Designing a nanobody against an SRPBCC family protein

A surface that mixes oily and charged side chains poses a chemical problem: covering nonpolar groups is favorable, but taking water away from charges carries a cost. The target here, an SRPBCC family protein from a Solirubrobacterales bacterium, presents such a mixture.

The target sequence is: MSDGGDAAAFAFVSRWELSAPREAVWDALVDFNNWPRWWPALEKVVETIHGGPDGIGQKATAAWRGPFGYSLNMEIEAVERIHPDYLRGVAAGDVEGEGVWRLGDGGDGWTSIEFDWNVRATKRWMVALAPVARPLFVSGHDHVMKEGAQGLANHLSCDLRDFSASAD

The starting nanobody is: QVQLVESGGGLVQSGDSLRLSCTASGRTFNILLSGWYRQAPGKRRELVADILSNGSKDYADSVKGRFTISRDNTKDTVYLQMNSLKPEDTAVYYCNALSLKSFRFYWGKGTQVTVSS

Backbone model:
Amino acid sequence: MSDGGDAAAFAFVSRWELSAPREAVWDALVDFNNWPRWWPALEKVVETIHGGPDGIGQKATAAWRGPFGYSLNMEIEAVERIHPDYLRGVAAGDVEGEGVWRLGDGGDGWTSIEFDWNVRATKRWMVALAPVARPLFVSGHDHVMKEGAQGLANHLSCDLRDFSASAD
Amino acid sequence: QVQLVESGGGLVQSGDSLRLSCTASGRTFNILLSGWYRQAPGKRRELVADILSNGSKDYADSVKGRFTISRDNTKDTVYLQMNSLKPEDTAVYYCNALSLKSFRFYWGKGTQVTVSS
């Protein structure tokens, strides 16, 4: 099966840097229930299962602003954490796949952030539109991520630099 | 440009049937998807049924076997035939359409369906 036969699959990568300690960025990212306070496109989070002491196994439903005014609804499960560098979650619902956060040294006291979002749309209308509307879906995701990067900077009272986003 | 107008709602008794209509006006070419949603007081809007331009249909589990969506392209109208109505079907029913020309969802204003026991 080729990726050309599944035009509704996306591999997004977003990168940016924050002038904040890595530990502060980590603490904000693992606090998923608080994300709606700083991430404009994240409309609602409802935790359905508490994670263990390390946060693994936490599940929550999330409603995101989606394309054309559609609200994307998904369940996210935290499946891997390596403090303070790496978070992995899996998604089901309107999209399915996984997301990976990687934190690193951006130099000069900055923290580098990479988010990989590898998902497939599951809604019939998204799958039907994907061959012709893929650039709009990509642009929408990039906008959501830019808002999130700036929102996190505001939340941590720090600066944002070098935001970039791409998709294959 | 696309305006959607629902009709056919009303007050009925449990076990009755109703047929909702949604007529599109304006420039209606290139409609990929037409659908019916419903919203009861205090609840989230939920999909009831939809139909793609290729004729493919989907239904919520709660209405399978009782409701039928259909489309008449000569009249630019989408129908929802609702049989064996139950009080839990009480809601405002909205039609929508996704246009490939504008890449926008259009929504009707809704029509009330009330099913008494």
């Amino acid at each position: 099966m080729s990726d050309g036969g599944d035009a509704a699959a996306f591999a997004f990568v977003s990168r940016w840097e924050l002038s904040a300690p890595r530990e502060a960025v980590w603490d904000a990212l693992v606090d998923f229930n608080n994300w709606p306070r700083w991430w404009p496109a994240l409309e609602k989070v409802v935790e359905t299962i508490h994670g263990g002491p390390d946060g693994i196994g936490q599940k929550a439903t999330a409603a995101w602003r989606g394309p054309f005014g559609y609200s994307l609804n998904m369940e996210i499960e935290a499946v891997e954490r390596i403090h303070p560098d790496y978070l992995r979650g899996v998604a089901a619902g309107d999209v399915e796949g996984e997301g990976v956060w990687r934190l690193g040294d951006g130099g000069d006291g900055w923290t580098s952030i990479e988010f990989d979002w590898n998902v497939r749309a599951t809604k019939r209308w998204m799958v039907a539109l994907a061959p012709v509307a893929r650039p709009l879906f990509v642009s929408g995701h990039d906008h959501v991520m830019k808002e999130g990067a700036q929102g996190l900077a505001n939340h941590l009272s720090c600066d944002l630099r070098d935001f970039s986003a791409s998709a294959d | 440009q696309v305006q959607l107008v629902e009709s056919g709602g009303g007050l009925v008794q449990s076990g009755d049937s109703l047929r909702l209509s949604c007529t599109a006006s304006g420039r209606t070419f290139n409609i990929l998807l037409s659908g019916w949603y419903r919203q009861a007081p205090g609840k989230r809007r939920e999909l009831v049924a939809d139909i793609l331009s290729n004729g493919s249909k989907d239904y919520a589990d709660s209405v399978k076997g009782r409701f039928t969506i259909s489309r008449d392209n000569t009249k630019d109208t989408v129908y929802l035939q609702m049989n064996s109505l139950k009080p839990e079907d009480t809601a405002v029913y909205y039609c929508n359409a996704l246009s490939l020309k504008s890449f926008r969802f259009y929504w009707g204003k809704g029509t009330q369906v009330t099913v008494s026991s």

All structures and binding changes come from a model's assessment of each variant's interface, not from measurement. Each variant is built from and compared with the incumbent, the best design so far. Replacements are always in the nanobody, whose binding loops are CDR1, CDR2 and CDR3. Numbering runs sequentially along each chain and follows no antibody scheme.

What happens with L33V in CDR1 plus L100F and F105Q in CDR3? Predicted affinity is lower, so the starting design stays. The variant shortens one nonpolar side chain, adds a ring and trades another ring for an amide. Neither design is placed reliably on the target, so contacts cannot explain the difference.

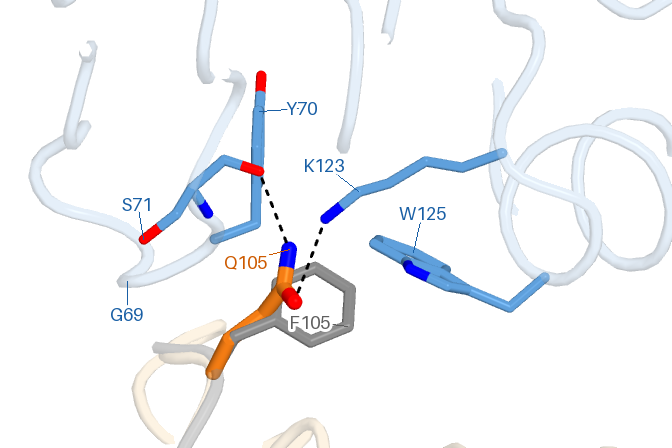
F105Q is shown near target Y70 and W125, with the old binder laid onto the new pose, the old side chain gray, the new one orange and target residues blue. Only one of the repeated predictions is pictured each time, with dashes for its possible hydrogen bonds; a bond that most other predictions lack is treated as absent in the text.

How do L52F and D58L in CDR2 fare with L98E in CDR3? They are expected to hurt and are dropped. CDR2 becomes oilier while CDR3 gains an acid, but the binding geometry remains uncertain.

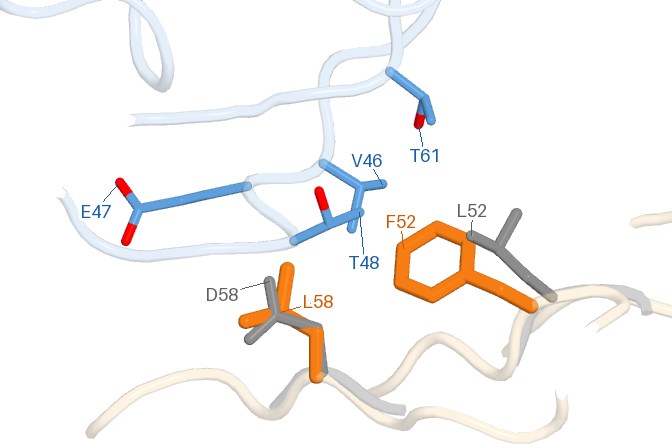
L52F and D58L appear near target V46, E47 and T48, with the old binder laid onto the new pose.

What about L52Y in CDR2 with L100I and F103W in CDR3? Predicted affinity is about the same, and the incumbent stays. All three positions remain bulky, and no dependable arrangement emerges.

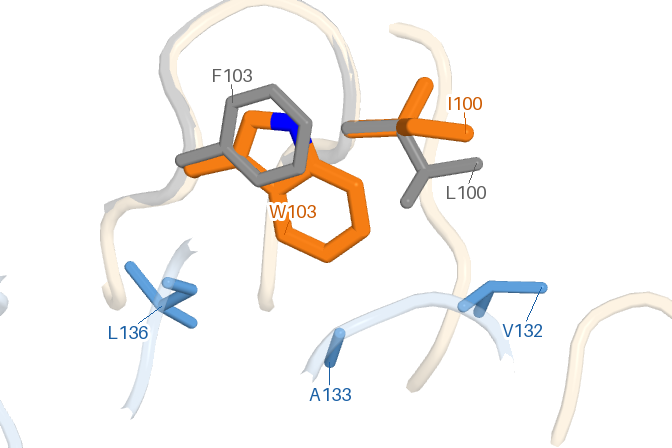
F103W and L100I appear near target V132, A133 and L136, with the old binder laid onto the new pose.

What do L98Y, F103L and F105Y, all in CDR3, do? They are predicted to diminish binding and are set aside. Redistributing rings and adding hydroxyls still leaves no trustworthy contacts to interpret.

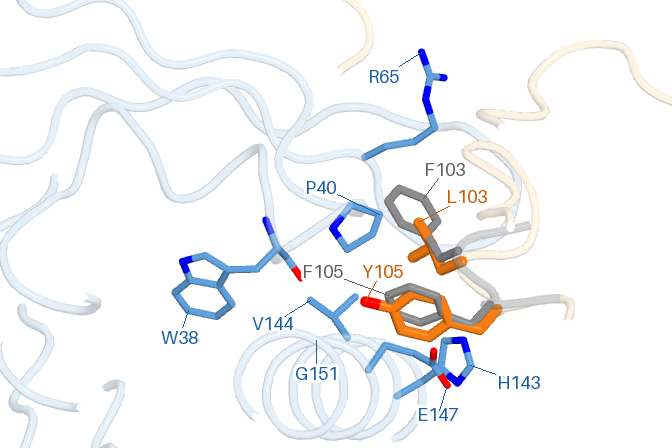
F103L and F105Y appear near target W38, H143 and V144, with the old binder laid onto the new pose.

What follows from S56G in CDR2 with F103Q and R104T in CDR3? Predicted affinity is far higher, and this variant becomes the incumbent. The nanobody now has a well-defined position. Its Q103 hydrogen-bonds to the backbone of target V132 and L136, its T104 rests against target F68, and its G56 makes no lasting contact. Glutamine offers hydrogen bonds that a phenylalanine side chain cannot, and compact threonine plausibly suits this spot better than long, charged arginine. No single replacement can take the credit, however.

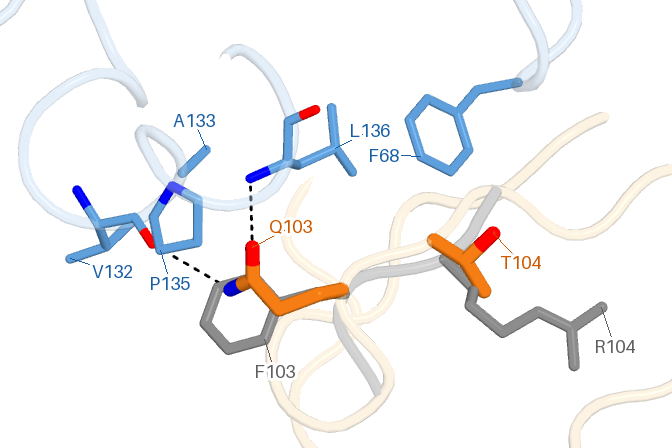
F103Q and R104T appear near target F68, V132 and L136, with the old binder laid onto the new pose.

How does S34T in CDR1 combine with L98F and L100S in CDR3? The set is predicted to boost binding and is carried forward. Binder L98 only grazes target W125, L129 and L136, whereas F98 settles against L129, A133 and L136. The larger ring probably covers this nonpolar helical surface more fully, though its effect is not isolated. Position 100 gives up its packing against target V132, and position 34 has no persistent contact before or after.

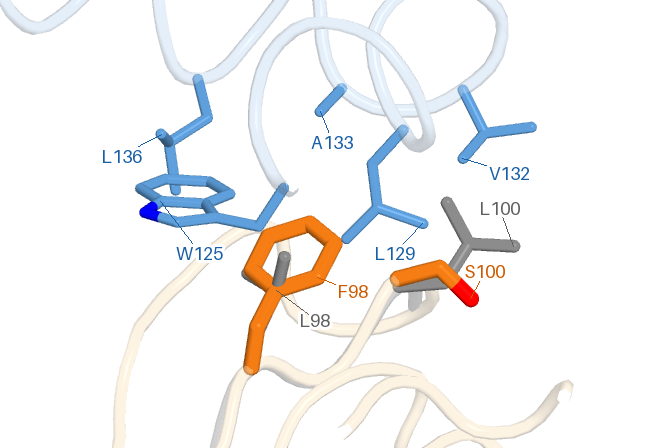
L98F and L100S are shown with target L129, V132, A133 and L136.

What if N30G in CDR1 accompanies the reversions G56S and T104R? Predicted affinity is lower, so the incumbent holds. Binder R104 loses threonine's contact with target F68 and merely brushes L136. Binder S56 gains a hydrogen bond to target R124, and binder D50 a salt bridge to it, while position 30 stays out of contact. The polar gains apparently fail to offset the lost packing.

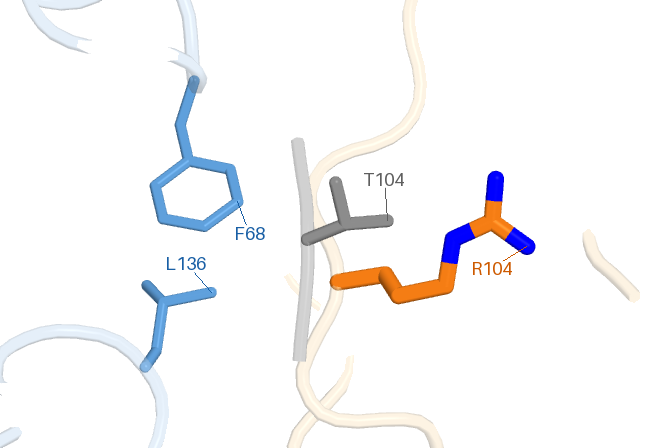
T104R is shown with target F68 and L136.

What comes of L32I in CDR1 with D50P and D58W in CDR2? They are expected to hurt greatly and are rejected. In the incumbent, L32 lies against target L129, D50 skims W125, and D58 leans on R124. The variant has no reliable placement. Proline may distort the backbone, and tryptophan removes a negative charge beside the target's arginine.

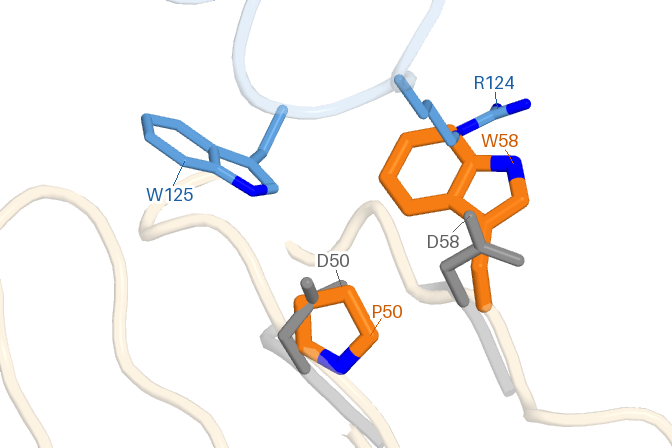
D58W and D50P are laid onto the earlier pose beside target R124 and W125.

How about L33F, D50N and F105L, one in each loop? Predicted affinity is far lower, and none is kept. The incumbent's L33 meets target W125, which D50 touches lightly, and its F105 nestles against Y70, W125 and L136. The variant's geometry is uncertain, but enlarging one neighbor of the tryptophan while shrinking another could spoil a close fit.

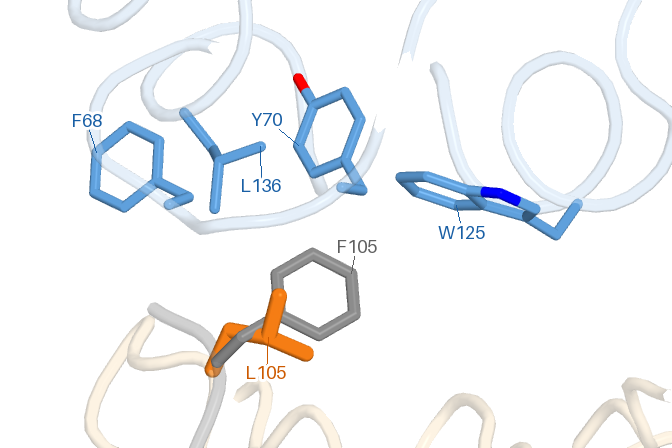
F105L is laid onto the earlier pose beside target Y70, W125 and L136.

What is the effect of L32H, D50Y and F105Y? They are predicted to diminish binding sharply and are discarded. The model no longer settles on a position for the nanobody. Histidine and tyrosine bring polar groups to where binder L32 and F105 meet largely nonpolar surface, and a ring at 50 might crowd target W125.

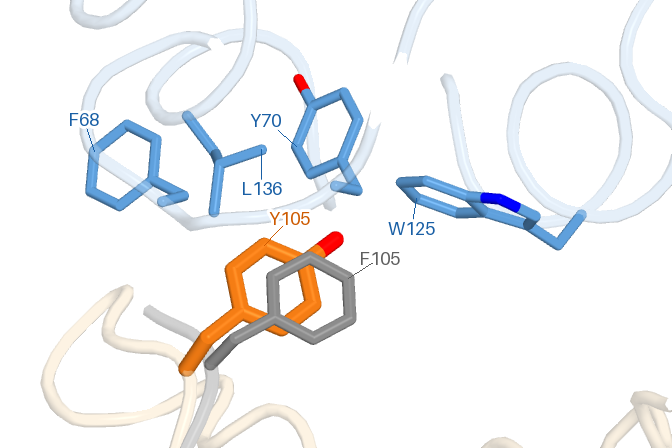
F105Y is overlaid on the earlier pose with target Y70, W125 and L136.

Where do L32Y, D50N and F98P lead? Predicted affinity is much lower, leaving the incumbent in place. The new contacts cannot be trusted, but the old ones suggest a cause, since binder L32 and F98 both cover target L129. Proline removes the ring at 98 and constrains the backbone, while tyrosine may be too large at 32. D50N also removes a charge near target W125.

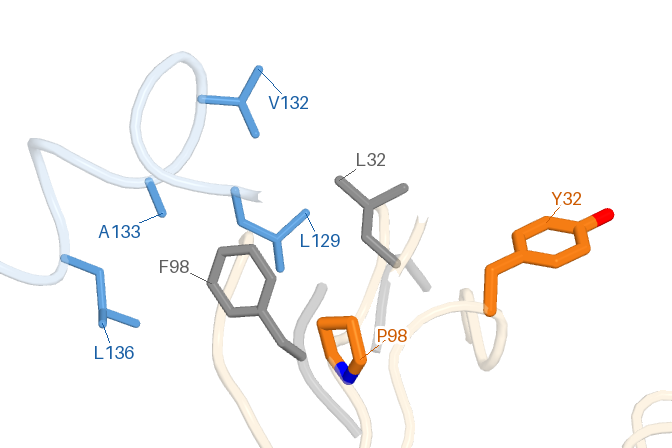
F98P and L32Y are overlaid on the earlier pose with target L129, A133 and L136.

What happens when L52G joins F98W and F105W? The combination is expected to hurt severely and is dropped. Glycine removes the side chain that covers target W125, A128 and L129. The tryptophans remain aromatic but may overfill the spaces that the two phenylalanines occupy around target L136. With no convincing arrangement for the variant, both explanations are tentative.

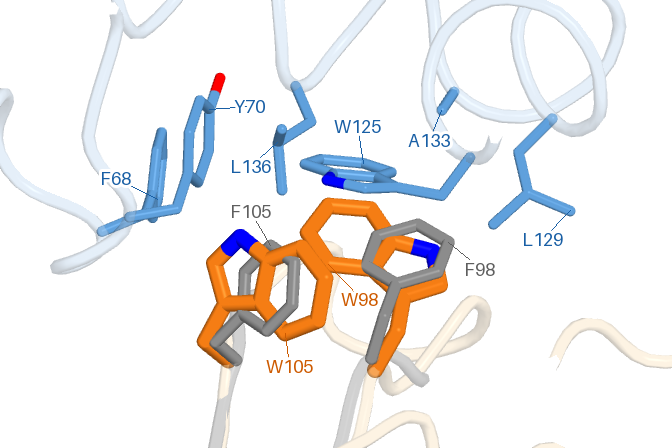
F98W and F105W are laid onto the earlier pose beside target Y70, W125, L129 and L136.

How does the design respond to D50P, Q103D and T104S? Predicted affinity is far lower, so the incumbent stays. The nanobody's position becomes unclear. Aspartate is shorter than glutamine and cannot donate side-chain hydrogen bonds to the backbone of target V132 and L136. Serine lacks the methyl group that may help threonine meet target F68, and proline at 50 could again strain the backbone.

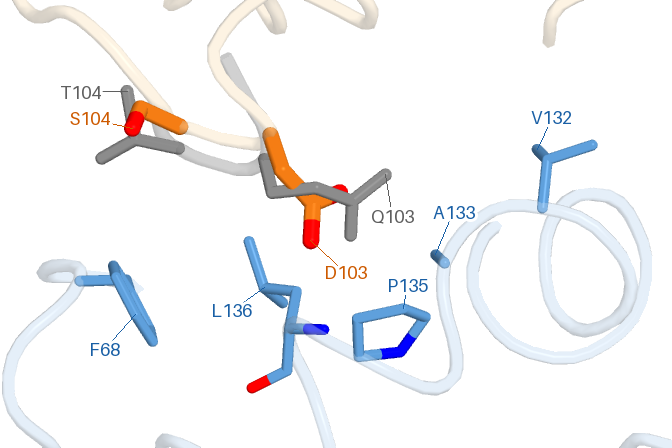
Q103D and T104S are laid onto the earlier pose beside target F68, V132, P135 and L136.

What about K57P in CDR2 with K101R and T104R in CDR3? They are predicted to diminish binding and are not adopted. Position 57 grazes target R124 either way, and position 101 has no lasting contact. R104 again trades packing against target F68 for a glancing touch on L136, while target R124 gains a salt bridge from binder D50 and a hydrogen bond from the G56 backbone. The repeated pattern points toward T104R, although it is never tested alone.

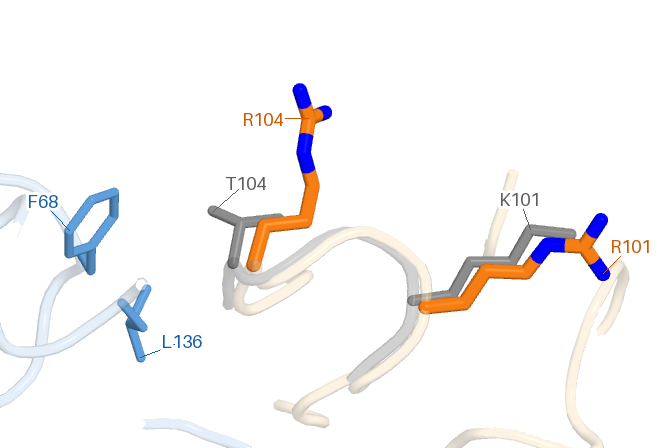
T104R and K101R are shown with target F68 and L136.

What do D58R, F98M and Q103K bring? Predicted affinity is much lower, and the variant is rejected. It has no dependable placement, but its chemistry suggests reasons. Arginine at 58 would face the like charge of target R124, methionine lacks the flat ring that covers L129, A133 and L136, and lysine may not reproduce glutamine's hydrogen bonds to the target backbone.

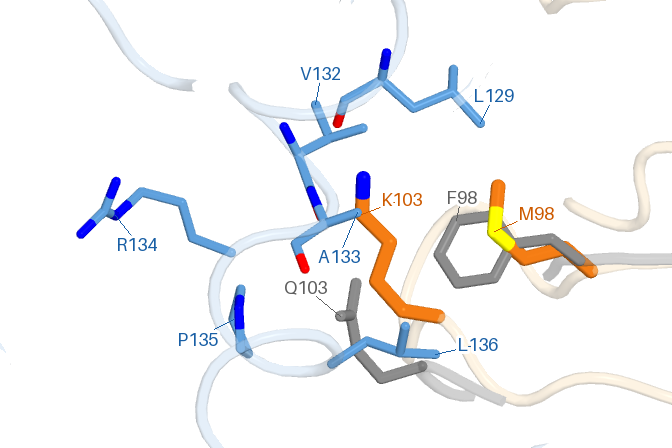
Q103K and F98M are overlaid on the earlier pose with target L129, V132, A133 and L136.

How do F98N, Q103L and T104D fare together in CDR3? They are expected to hurt greatly, and none is retained. The binding geometry is again unresolved. Each replacement plausibly mismatches its surroundings: asparagine faces the nonpolar patch around target L129, leucine's side chain cannot hydrogen-bond to the target backbone, and aspartate puts a charge beside target F68.

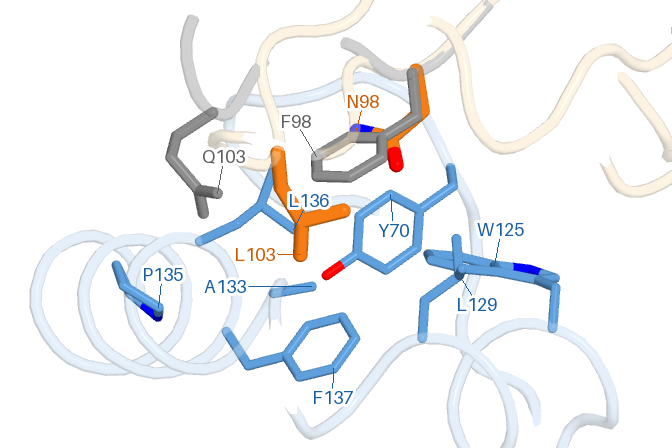
Q103L and F98N are overlaid on the earlier pose with target L129, A133, P135 and L136.

What results from D50F, L52M and F105M? They are predicted to diminish binding steeply, and the incumbent stands. All three positions border target W125 in the incumbent, whereas the variant cannot be placed with confidence. Since every new side chain is nonpolar, the loss suggests that shape matters here as well as oiliness.

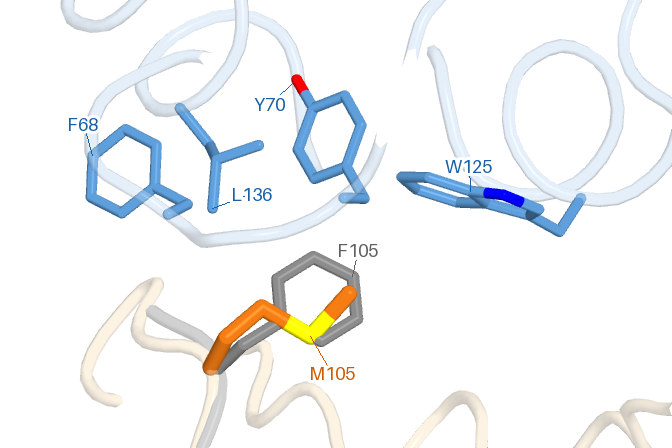
F105M is laid onto the earlier pose beside target Y70, W125 and L136.

What happens with F29S in CDR1 plus N54D and K57P in CDR2? Predicted affinity is higher, and the variant becomes the incumbent. Positions 29 and 54 have no persistent target contact before or after, and P57 brushes target R124 just as lysine does. The backbone of binder G56 gains a hydrogen bond to R124. That bond also appears in the earlier, unsuccessful variant containing K57P, so proline may shape the loop to favor it, but the contacts explain the gain only in part.

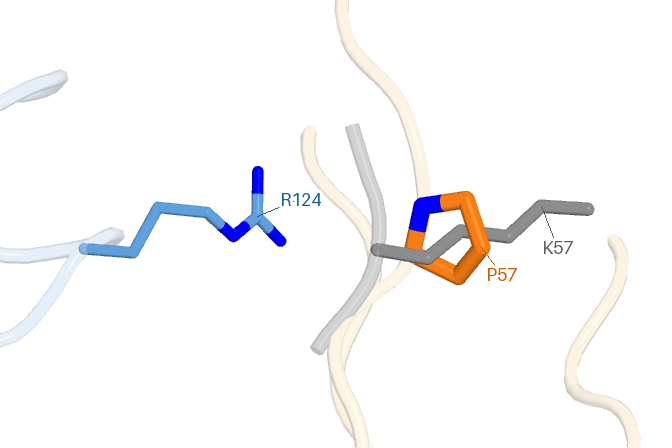
K57P is shown with target R124.

This last incumbent is the overall best, with a confidently modelled interface and far higher predicted affinity than the start. It carries F29S, S34T, N54D, S56G, K57P, L98F, L100S, F103Q and R104T.

Its sequence is: QVQLVESGGGLVQSGDSLRLSCTASGRTSNILLTGWYRQAPGKRRELVADILSDGGPDYADSVKGRFTISRDNTKDTVYLQMNSLKPEDTAVYYCNAFSSKSQTFYWGKGTQVTVSS

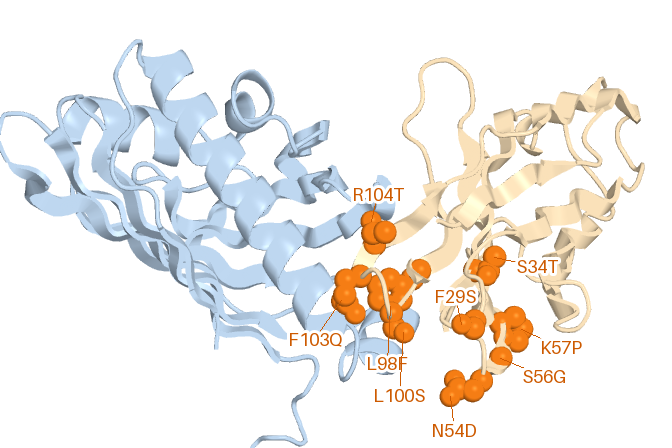
The final complex shows the target in pale blue and the binder in pale orange, with side chains that differ from the start as orange spheres.

What does this target want from a binder? The predictions favor closely fitted nonpolar side chains over its helical patch: binder leucines at 32, 33 and 52 around target W125, A128 and L129, F98 against L129, A133 and L136, and F105 against Y70, W125 and L136. Beside these, they favor glutamine at 103 to reach the target backbone and threonine at 104 against target F68. Target R124 is met by binder D58 and the backbone of G56, with proline between them.

The unchanged framework also takes part in the modelled interface. Binder R44 forms a salt bridge with target E43, binder R45 hydrogen-bonds with target R65 and G69, and binder W107 meets target F68 and G69. Both binder arginines also lie near like charges, and no variant tests them.

The predictions disfavor sets that resize the final design's contacting leucines and phenylalanines or make them polar, put charges at 103 or 104, or replace D50 or D58. An added salt bridge does not by itself ensure higher predicted affinity. Because every replacement comes in a group, these preferences are firmer for combinations than for any single position.